Side-chain swaps in a nanobody designed against a transposase

Target sequence: MALTTYSPISTDWPCQVKIPGSYDWERSAVKWLRELVPARYGSYPALLRHPVLLARHAQIQVRHEIRVARTALQTARAELPALGLPESVIEHTIKLYAAEVLQLQHIARSVRAVSEALADASGAPRQGRTPGEIPGPGQ

Starting nanobody sequence: DVQLQESGGGLVQAGGSLRLSCAASGSLDRFINVGWWRQAPGKEREFVARIIGPDVIELADSVKGRFTISIDSAENTLALQMNRLKPEDTAVYYCFADDIDQYWGQGTQVTVSS

A model of the two together, with the target as the first chain:
Amino acid sequence: MALTTYSPISTDWPCQVKIPGSYDWERSAVKWLRELVPARYGSYPALLRHPVLLARHAQIQVRHEIRVARTALQTARAELPALGLPESVIEHTIKLYAAEVLQLQHIARSVRAVSEALADASGAPRQGRTPGEIPGPGQ
Amino acid sequence: DVQLQESGGGLVQAGGSLRLSCAASGSLDRFINVGWWRQAPGKEREFVARIIGPDVIELADSVKGRFTISIDSAENTLALQMNRLKPEDTAVYYCFADDIDQYWGQGTQVTVSS
Repeated sequence: MALTTYSPISTDWPCQVKIPGSYDWERSAVKWLRELVPARYGSYPALLRHPVLLARHAQIQVRHEIRVARTALQTARAELPALGLPESVIEHTIKLYAAEVLQLQHIARSVRAVSEALADASGAPRQGRTPGEIPGPGQ
Repeated sequence: DVQLQESGGGLVQAGGSLRLSCAASGSLDRFINVGWWRQAPGKEREFVARIIGPDVIELADSVKGRFTISIDSAENTLALQMNRLKPEDTAVYYCFADDIDQYWGQGTQVTVSS
């Protein structure tokens, strides 16, 4: 049986991971996904041997990190002045949190794209998500 | 599933103003960011404005100083105030709300005549 090969050119596919179906692409996916989970999970051979399981954990991890970053952003203007920080540091920190939230959002989409490709390659059923393409004007 | 509904589009003469509104079926503050994109005939979609978190605002360079974006928490609506409109602002304007998934409205036409 041959999978329908599709070369993703969407902005969601991470540049660190080779195109699905290319030589060694699953190993590149695992290498990248390991960077997204706490190092202590690297001690669990089941996650490393089963890329779909590692990808699932990375999804959970990144979504939790998004919630943390959003909380930091949402409370920053009310709470940072109590630390005695200069106004310029407070404003820079708020912009840093906003940038981090956006970066994590992008990473979450990339993990979802890689997770779906890994599931297709293994025959595993996909976890409940909306259809992969994001509808928008002209897309 | 979040539904977004734009309103406020129409025909206006150059130099005029319009205010677009976007109503959402769920609370807007649940999203990582909310904002506006636009698409002119024969052109690619372009970013117009967004709010990230409660109050970090980004505007496209082409609209800075002319457009203002805001959220009305009481009405749960996202607004785009468009001043000093130019013919090149003519486009379909789309509301978006963005978390892991993006949600888009159906669009509202803005036409700026000379």

The site was a helical surface of the transposase, where Ala98, Val101 and Leu102 formed a nonpolar patch flanked by Arg70, Arg77, Gln105, Arg109 and Arg112. The nanobody's CDR loops covered these helices, and its framework touched the target loop around Pro137. Numbering was sequential along each chain, without an antibody scheme.

Every structure, gain, loss and tie described here was computed, not measured. Each candidate was made from, and compared with, the best design so far, called the template.

The first candidate modeled was D98Y, I100G and D101L in CDR3, and it appeared to impair binding severely. No reliable pose emerged. Binder Asp98 and Asp101 had formed salt bridges with target Arg109 and Arg112, while Ile100 had rested on target Ala108. Removing both charges and loosening the loop with glycine could each have contributed.

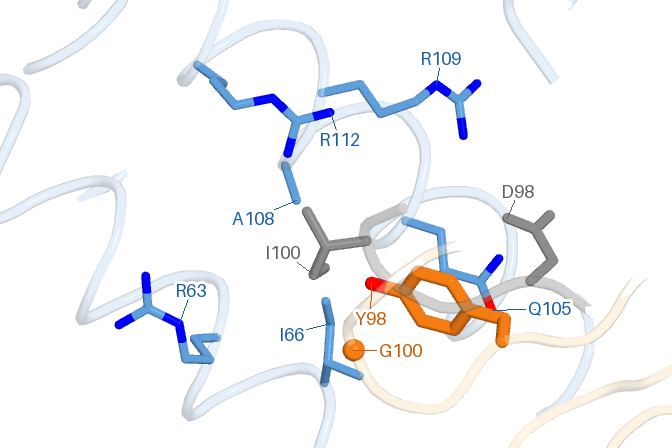
D98Y and I100G near target Gln105, Ala108, Arg109 and Arg112, with old side chains gray, new ones orange and target residues blue. In every panel, a dashed line is a polar contact in that particular model; some don't hold up in repeat predictions, and the text doesn't count them.

Introduced into the template, D99E and I100V produced no net change in predicted binding. The pose shifted, letting the longer Glu99 pair with target Arg70 and placing Val100 against target Arg63, Ile66 and Arg67. Several hydrogen bonds disappeared, including that from binder Phe31 to Arg70, perhaps offsetting the gains. The template stayed.

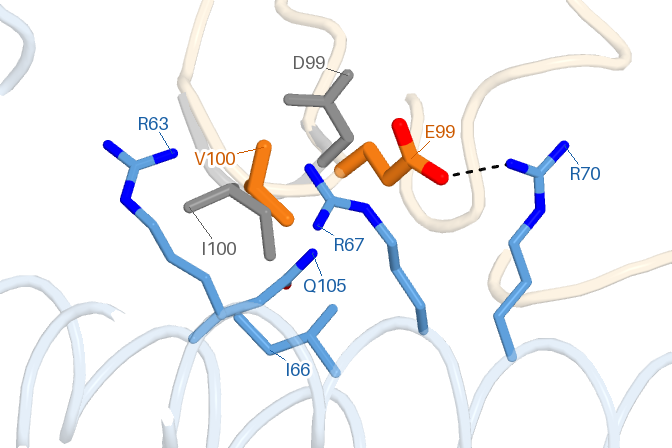
I100V and D99E near target Arg63, Ile66, Arg67 and Arg70, with the old binder laid onto the new pose.

The modeling suggested that I52F in CDR2 greatly loosened binding. Binder Ile52 had sat against target Ala98 and Leu102, and the candidate had no dependable pose. Phenylalanine is also nonpolar, so the size and rigidity of its ring were the likely trouble.

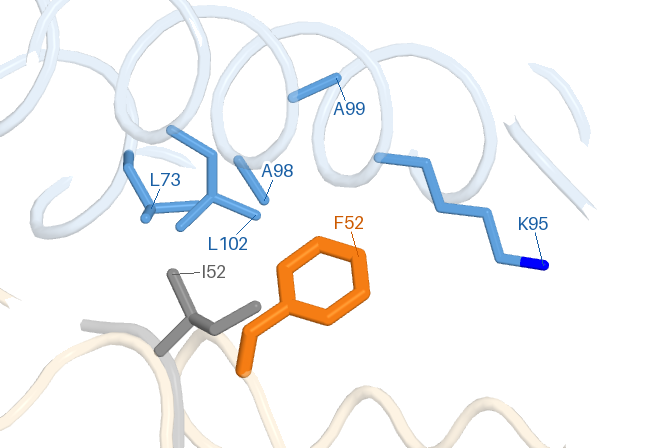
I52F near target Leu73, Ala98 and Leu102.

For the binder carrying R30T, N33L and I52V, predicted association was weaker than for the template. In a shifted pose, Val52 still touched target Ala98 and Leu102, and it and Leu33 reached target Leu3 and Tyr6, respectively. However, CDR1 lost its backbone hydrogen bonds to target Arg70, which the new nonpolar contacts apparently could not replace.

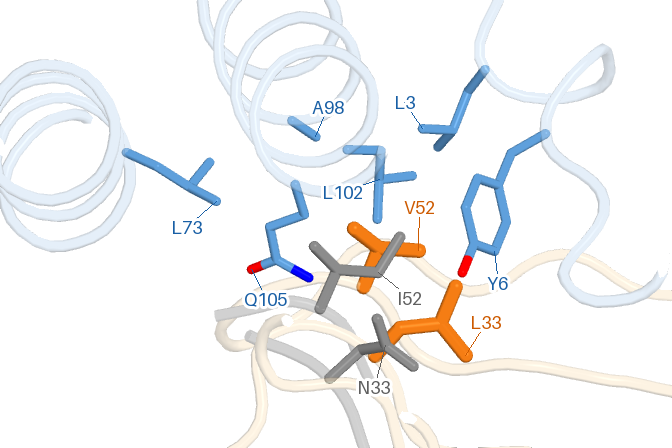
I52V and N33L near target Leu3, Tyr6, Ala98 and Leu102.

The next candidate combined F31Y, D99N and D101R, and its modeled binding fell sharply, with no credible pose. Binder Phe31 and Asp99 had bonded through their backbones, but Asp101 had used its charge to hold target Arg112. An arginine there would be expected to repel that partner, though this swap was not tested alone.

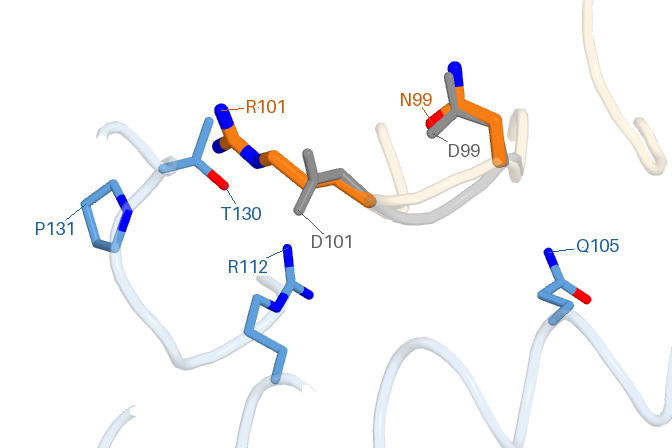
D99N and D101R near target Gln105 and Arg112, with the variant laid onto the earlier design's pose.

On its own, F31W produced a loss in predicted binding. Binder Phe31 had made a backbone hydrogen bond to target Arg70, whereas Trp31 found no stable contact. The pose moved, and binder Ile100 lost its backbone bonds to target Arg109 and Arg112. The larger ring may have disturbed how the loops were seated.

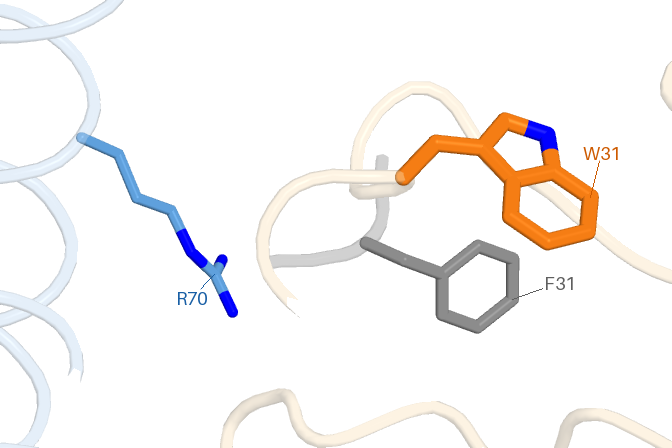
F31W near target Arg70.

The modeled complex suggested that N33T and I100V tightened binding. Binder Asn33 had only grazed the target, but Thr33, with its hydroxyl side chain, hydrogen-bonded to target Gln105. In the shifted pose, Val100 lay against target Arg63, Ile66 and Arg67, away from Ala108, and binder Ile52 also reached target Val101. Neither swap was isolated, and both passed into the new template.

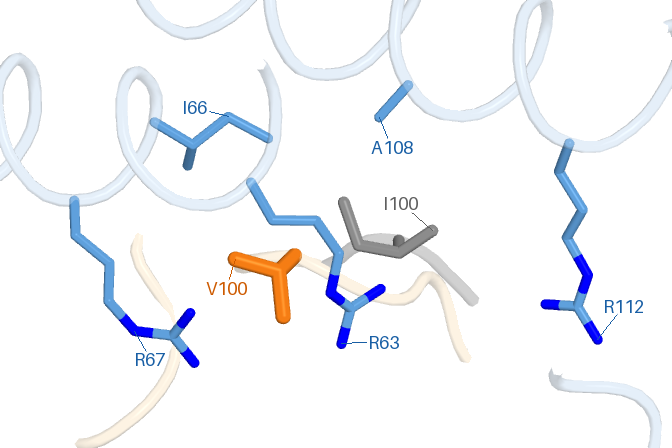
I100V near target Arg63, Ile66, Arg67, Ala108 and Arg112.

With P54I and D99K, computed association was strongly disfavored, and no pose could be trusted. Binder Pro54 had touched target Gln74, and Asp99 had made a backbone bond to target Gln105. Lysine brought positive charge to an arginine-rich surface, while losing proline may have relaxed CDR2.

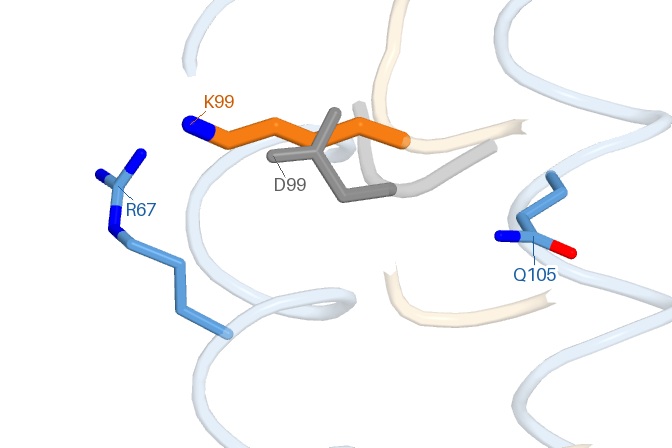
D99K near target Arg67 and Gln105.

Modeled together, R50F, I52F and D98F appeared to impair binding heavily. The candidate lacked a reliable pose. Binder Arg50 and Ile52 had shared target Leu102, and Asp98 had engaged target Gln105 and Arg109. I52F had already been damaging alone, so this said little about the other swaps.

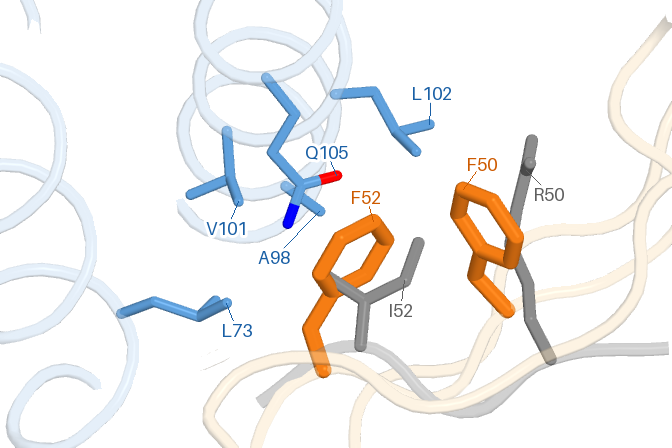
I52F and R50F near target Ala98, Val101, Leu102 and Gln105.

Placed in the template, D98L produced a large loss in predicted binding and left no convincing pose. Leucine is close to aspartate in shape but cannot form its salt bridge with target Arg109. This single swap implied that the charge mattered, consistent with the earlier candidates carrying tyrosine or phenylalanine here.

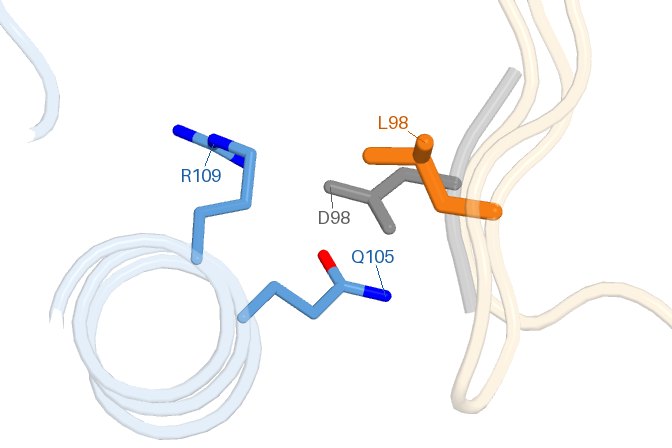
D98L near target Gln105 and Arg109.

The model indicated that D29S, D99E and Q102E strengthened binding. Ser29 preserved the backbone bond to target Arg70. Glu99 reached target Arg67 and Arg70 with salt bridges that Asp99 had not made. Glu102 added a salt bridge to target Arg109, which glutamine had merely touched, despite coming near the like-charged target Asp12. Better charge pairing was a plausible cause, although D99E had earlier been part of a tie. All three swaps were carried forward.

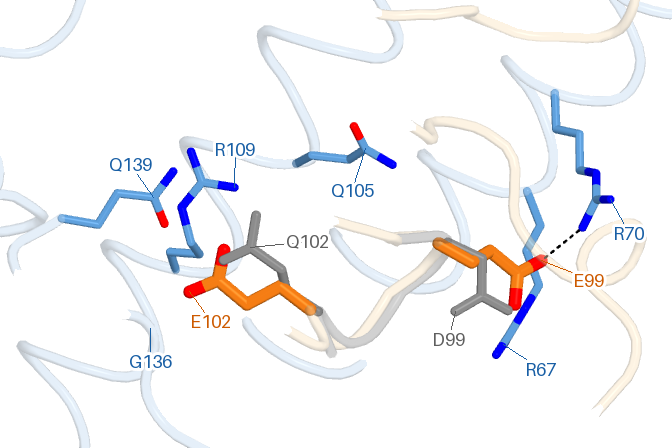
D99E and Q102E near target Arg67, Arg70, Gln105 and Arg109.

For the candidate with S29N, R50K and F96I, predicted association was far below the template's. Asn29 still bonded to target Arg70, Lys50 still touched target Leu102, and binder position 96 had no lasting contact before or after. Binder Glu102 lost its packing on target Arg109 but also moved clear of Asp12. These small differences did not explain so large a drop.

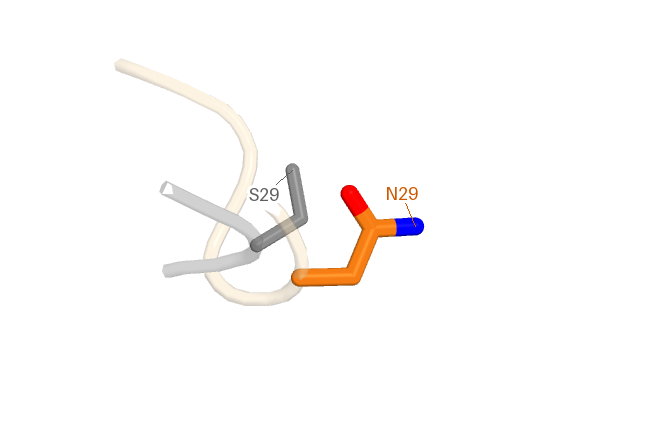
S29N, with no target residue close enough to be drawn.

Another candidate paired I52A with D101P, and modeled binding was much poorer, with no dependable pose. Alanine probably covered too little of target Ala98, Val101 and Leu102. Proline restricted the CDR3 backbone and removed the charge that binder Asp101 had offered target Arg63 and Arg112. Either could have been responsible.

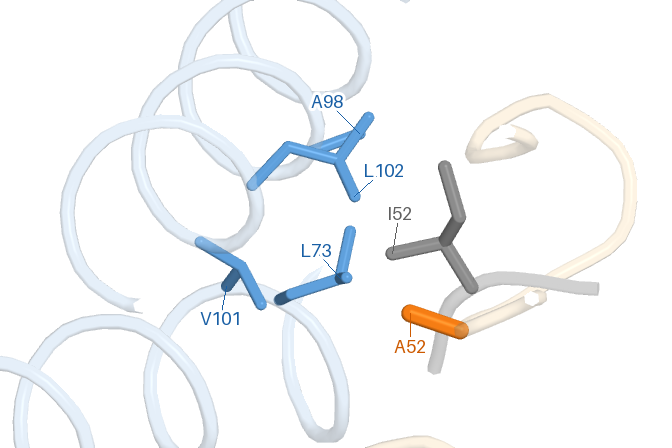
I52A near target Leu73, Ala98, Val101 and Leu102.

Introduced into this later template, I52F again caused a steep loss in predicted binding. Binder Ile52 now touched target Val101 as well as Ala98 and Leu102, and the ring once more gave no trustworthy pose. The intervening swaps had apparently made no room for it.

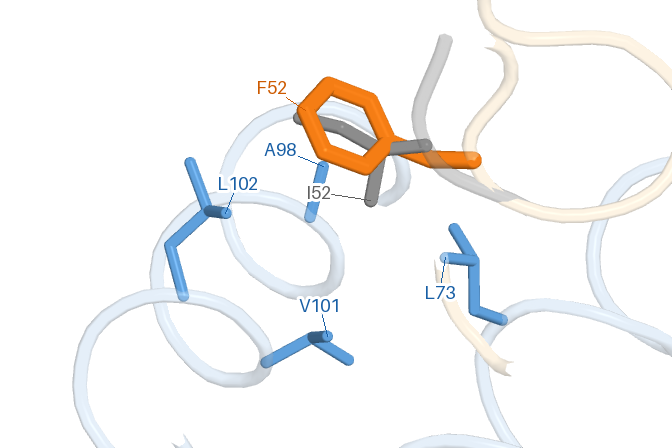
I52F near target Leu73, Ala98, Val101 and Leu102.

The calculation suggested that I52Y greatly loosened binding. No pose was well defined. Tyrosine brought a similar ring, plus a polar hydroxyl, to the nonpolar patch that Ile52 had covered, supporting the inference that aromatic bulk fitted poorly there.

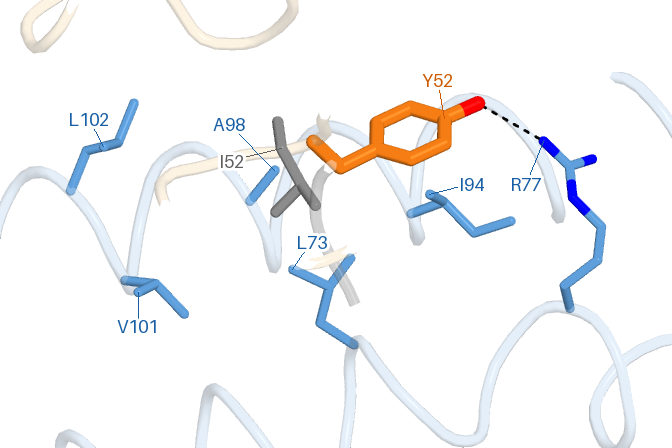
I52Y near target Leu73, Arg77, Ile94, Ala98, Val101 and Leu102.

For the binder carrying T33V and I52M, computed association was heavily disfavored, again without a credible pose. Valine resembles threonine but lacks a hydroxyl for bonding to target Gln105. Methionine is longer and more flexible than isoleucine and may have fitted target Ala98, Val101 and Leu102 less well. Their effects could not be separated.

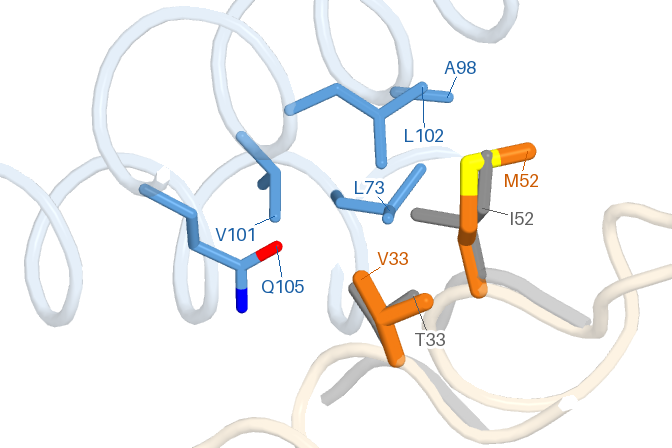
I52M and T33V near target Ala98, Val101, Leu102 and Gln105, with the variant laid onto the earlier design's pose.

Modeled alone, I32V in CDR1 appeared to enhance binding. Val32 touched target Arg70 and Val101 just as Ile32 had. Elsewhere, binder Phe31 regained its backbone bond to Arg70, and binder Val100 formed one to target Arg63. Trimming a methyl group may have let the loops settle closer. The swap was kept.

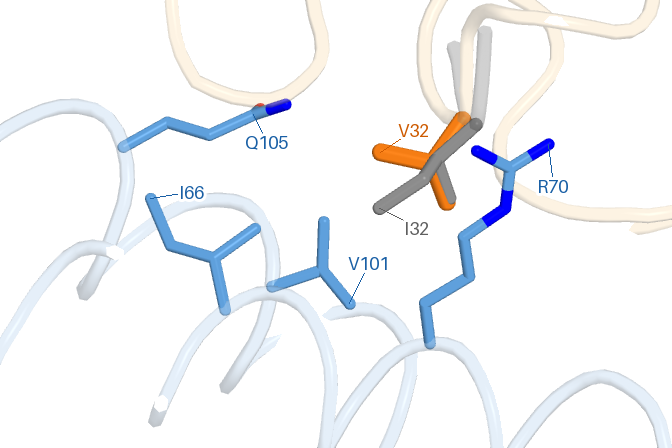
I32V near target Ile66, Arg70, Val101 and Gln105.

That candidate was the best overall. It carried D29S, I32V, N33T, D99E, I100V and Q102E, had a confidently modeled interface, and was predicted to bind far better than the starting nanobody.

Final nanobody sequence: DVQLQESGGGLVQAGGSLRLSCAASGSLSRFVTVGWWRQAPGKEREFVARIIGPDVIELADSVKGRFTISIDSAENTLALQMNRLKPEDTAVYYCFADEVDEYWGQGTQVTVSS

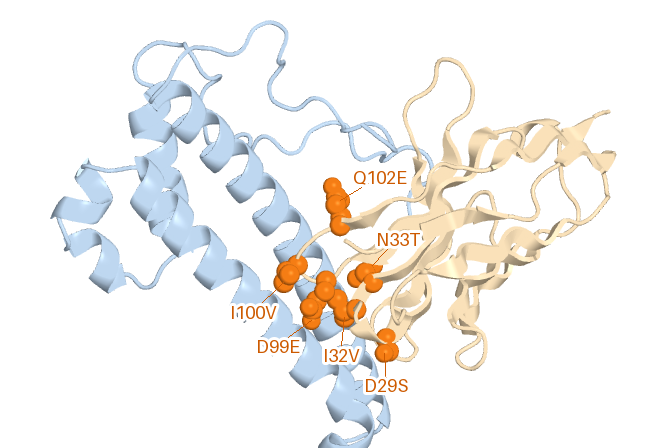
The whole final complex, with the target pale blue, the binder pale orange and side chains that differ from the start as orange spheres.

Overall, the predictions favored an acidic CDR3 against this target's arginines. Binder Asp98 and Glu102 paired with target Arg109, Glu99 with Arg67 and Arg70, and Asp101 with Arg63 and Arg112, with Asp98 the best supported by a single swap. In CDR2, Asp55 likewise met target Arg77. The nonpolar contacts suited compact, branched side chains: binder Ile52 on target Ala98, Val101 and Leu102, Val32 on Arg70 and Val101, and Val100 beside Ile66. The favored CDR1 held target Arg70 through the backbone of residues 29 to 31 and offered the small, polar Thr33 to target Gln105.

The clearest things to avoid, by these predictions, were aromatic rings at binder position 52, a nonpolar residue at 98 and tryptophan at 31. Positive charge at 99 or 101 was also suspect, though it was only tested alongside other swaps.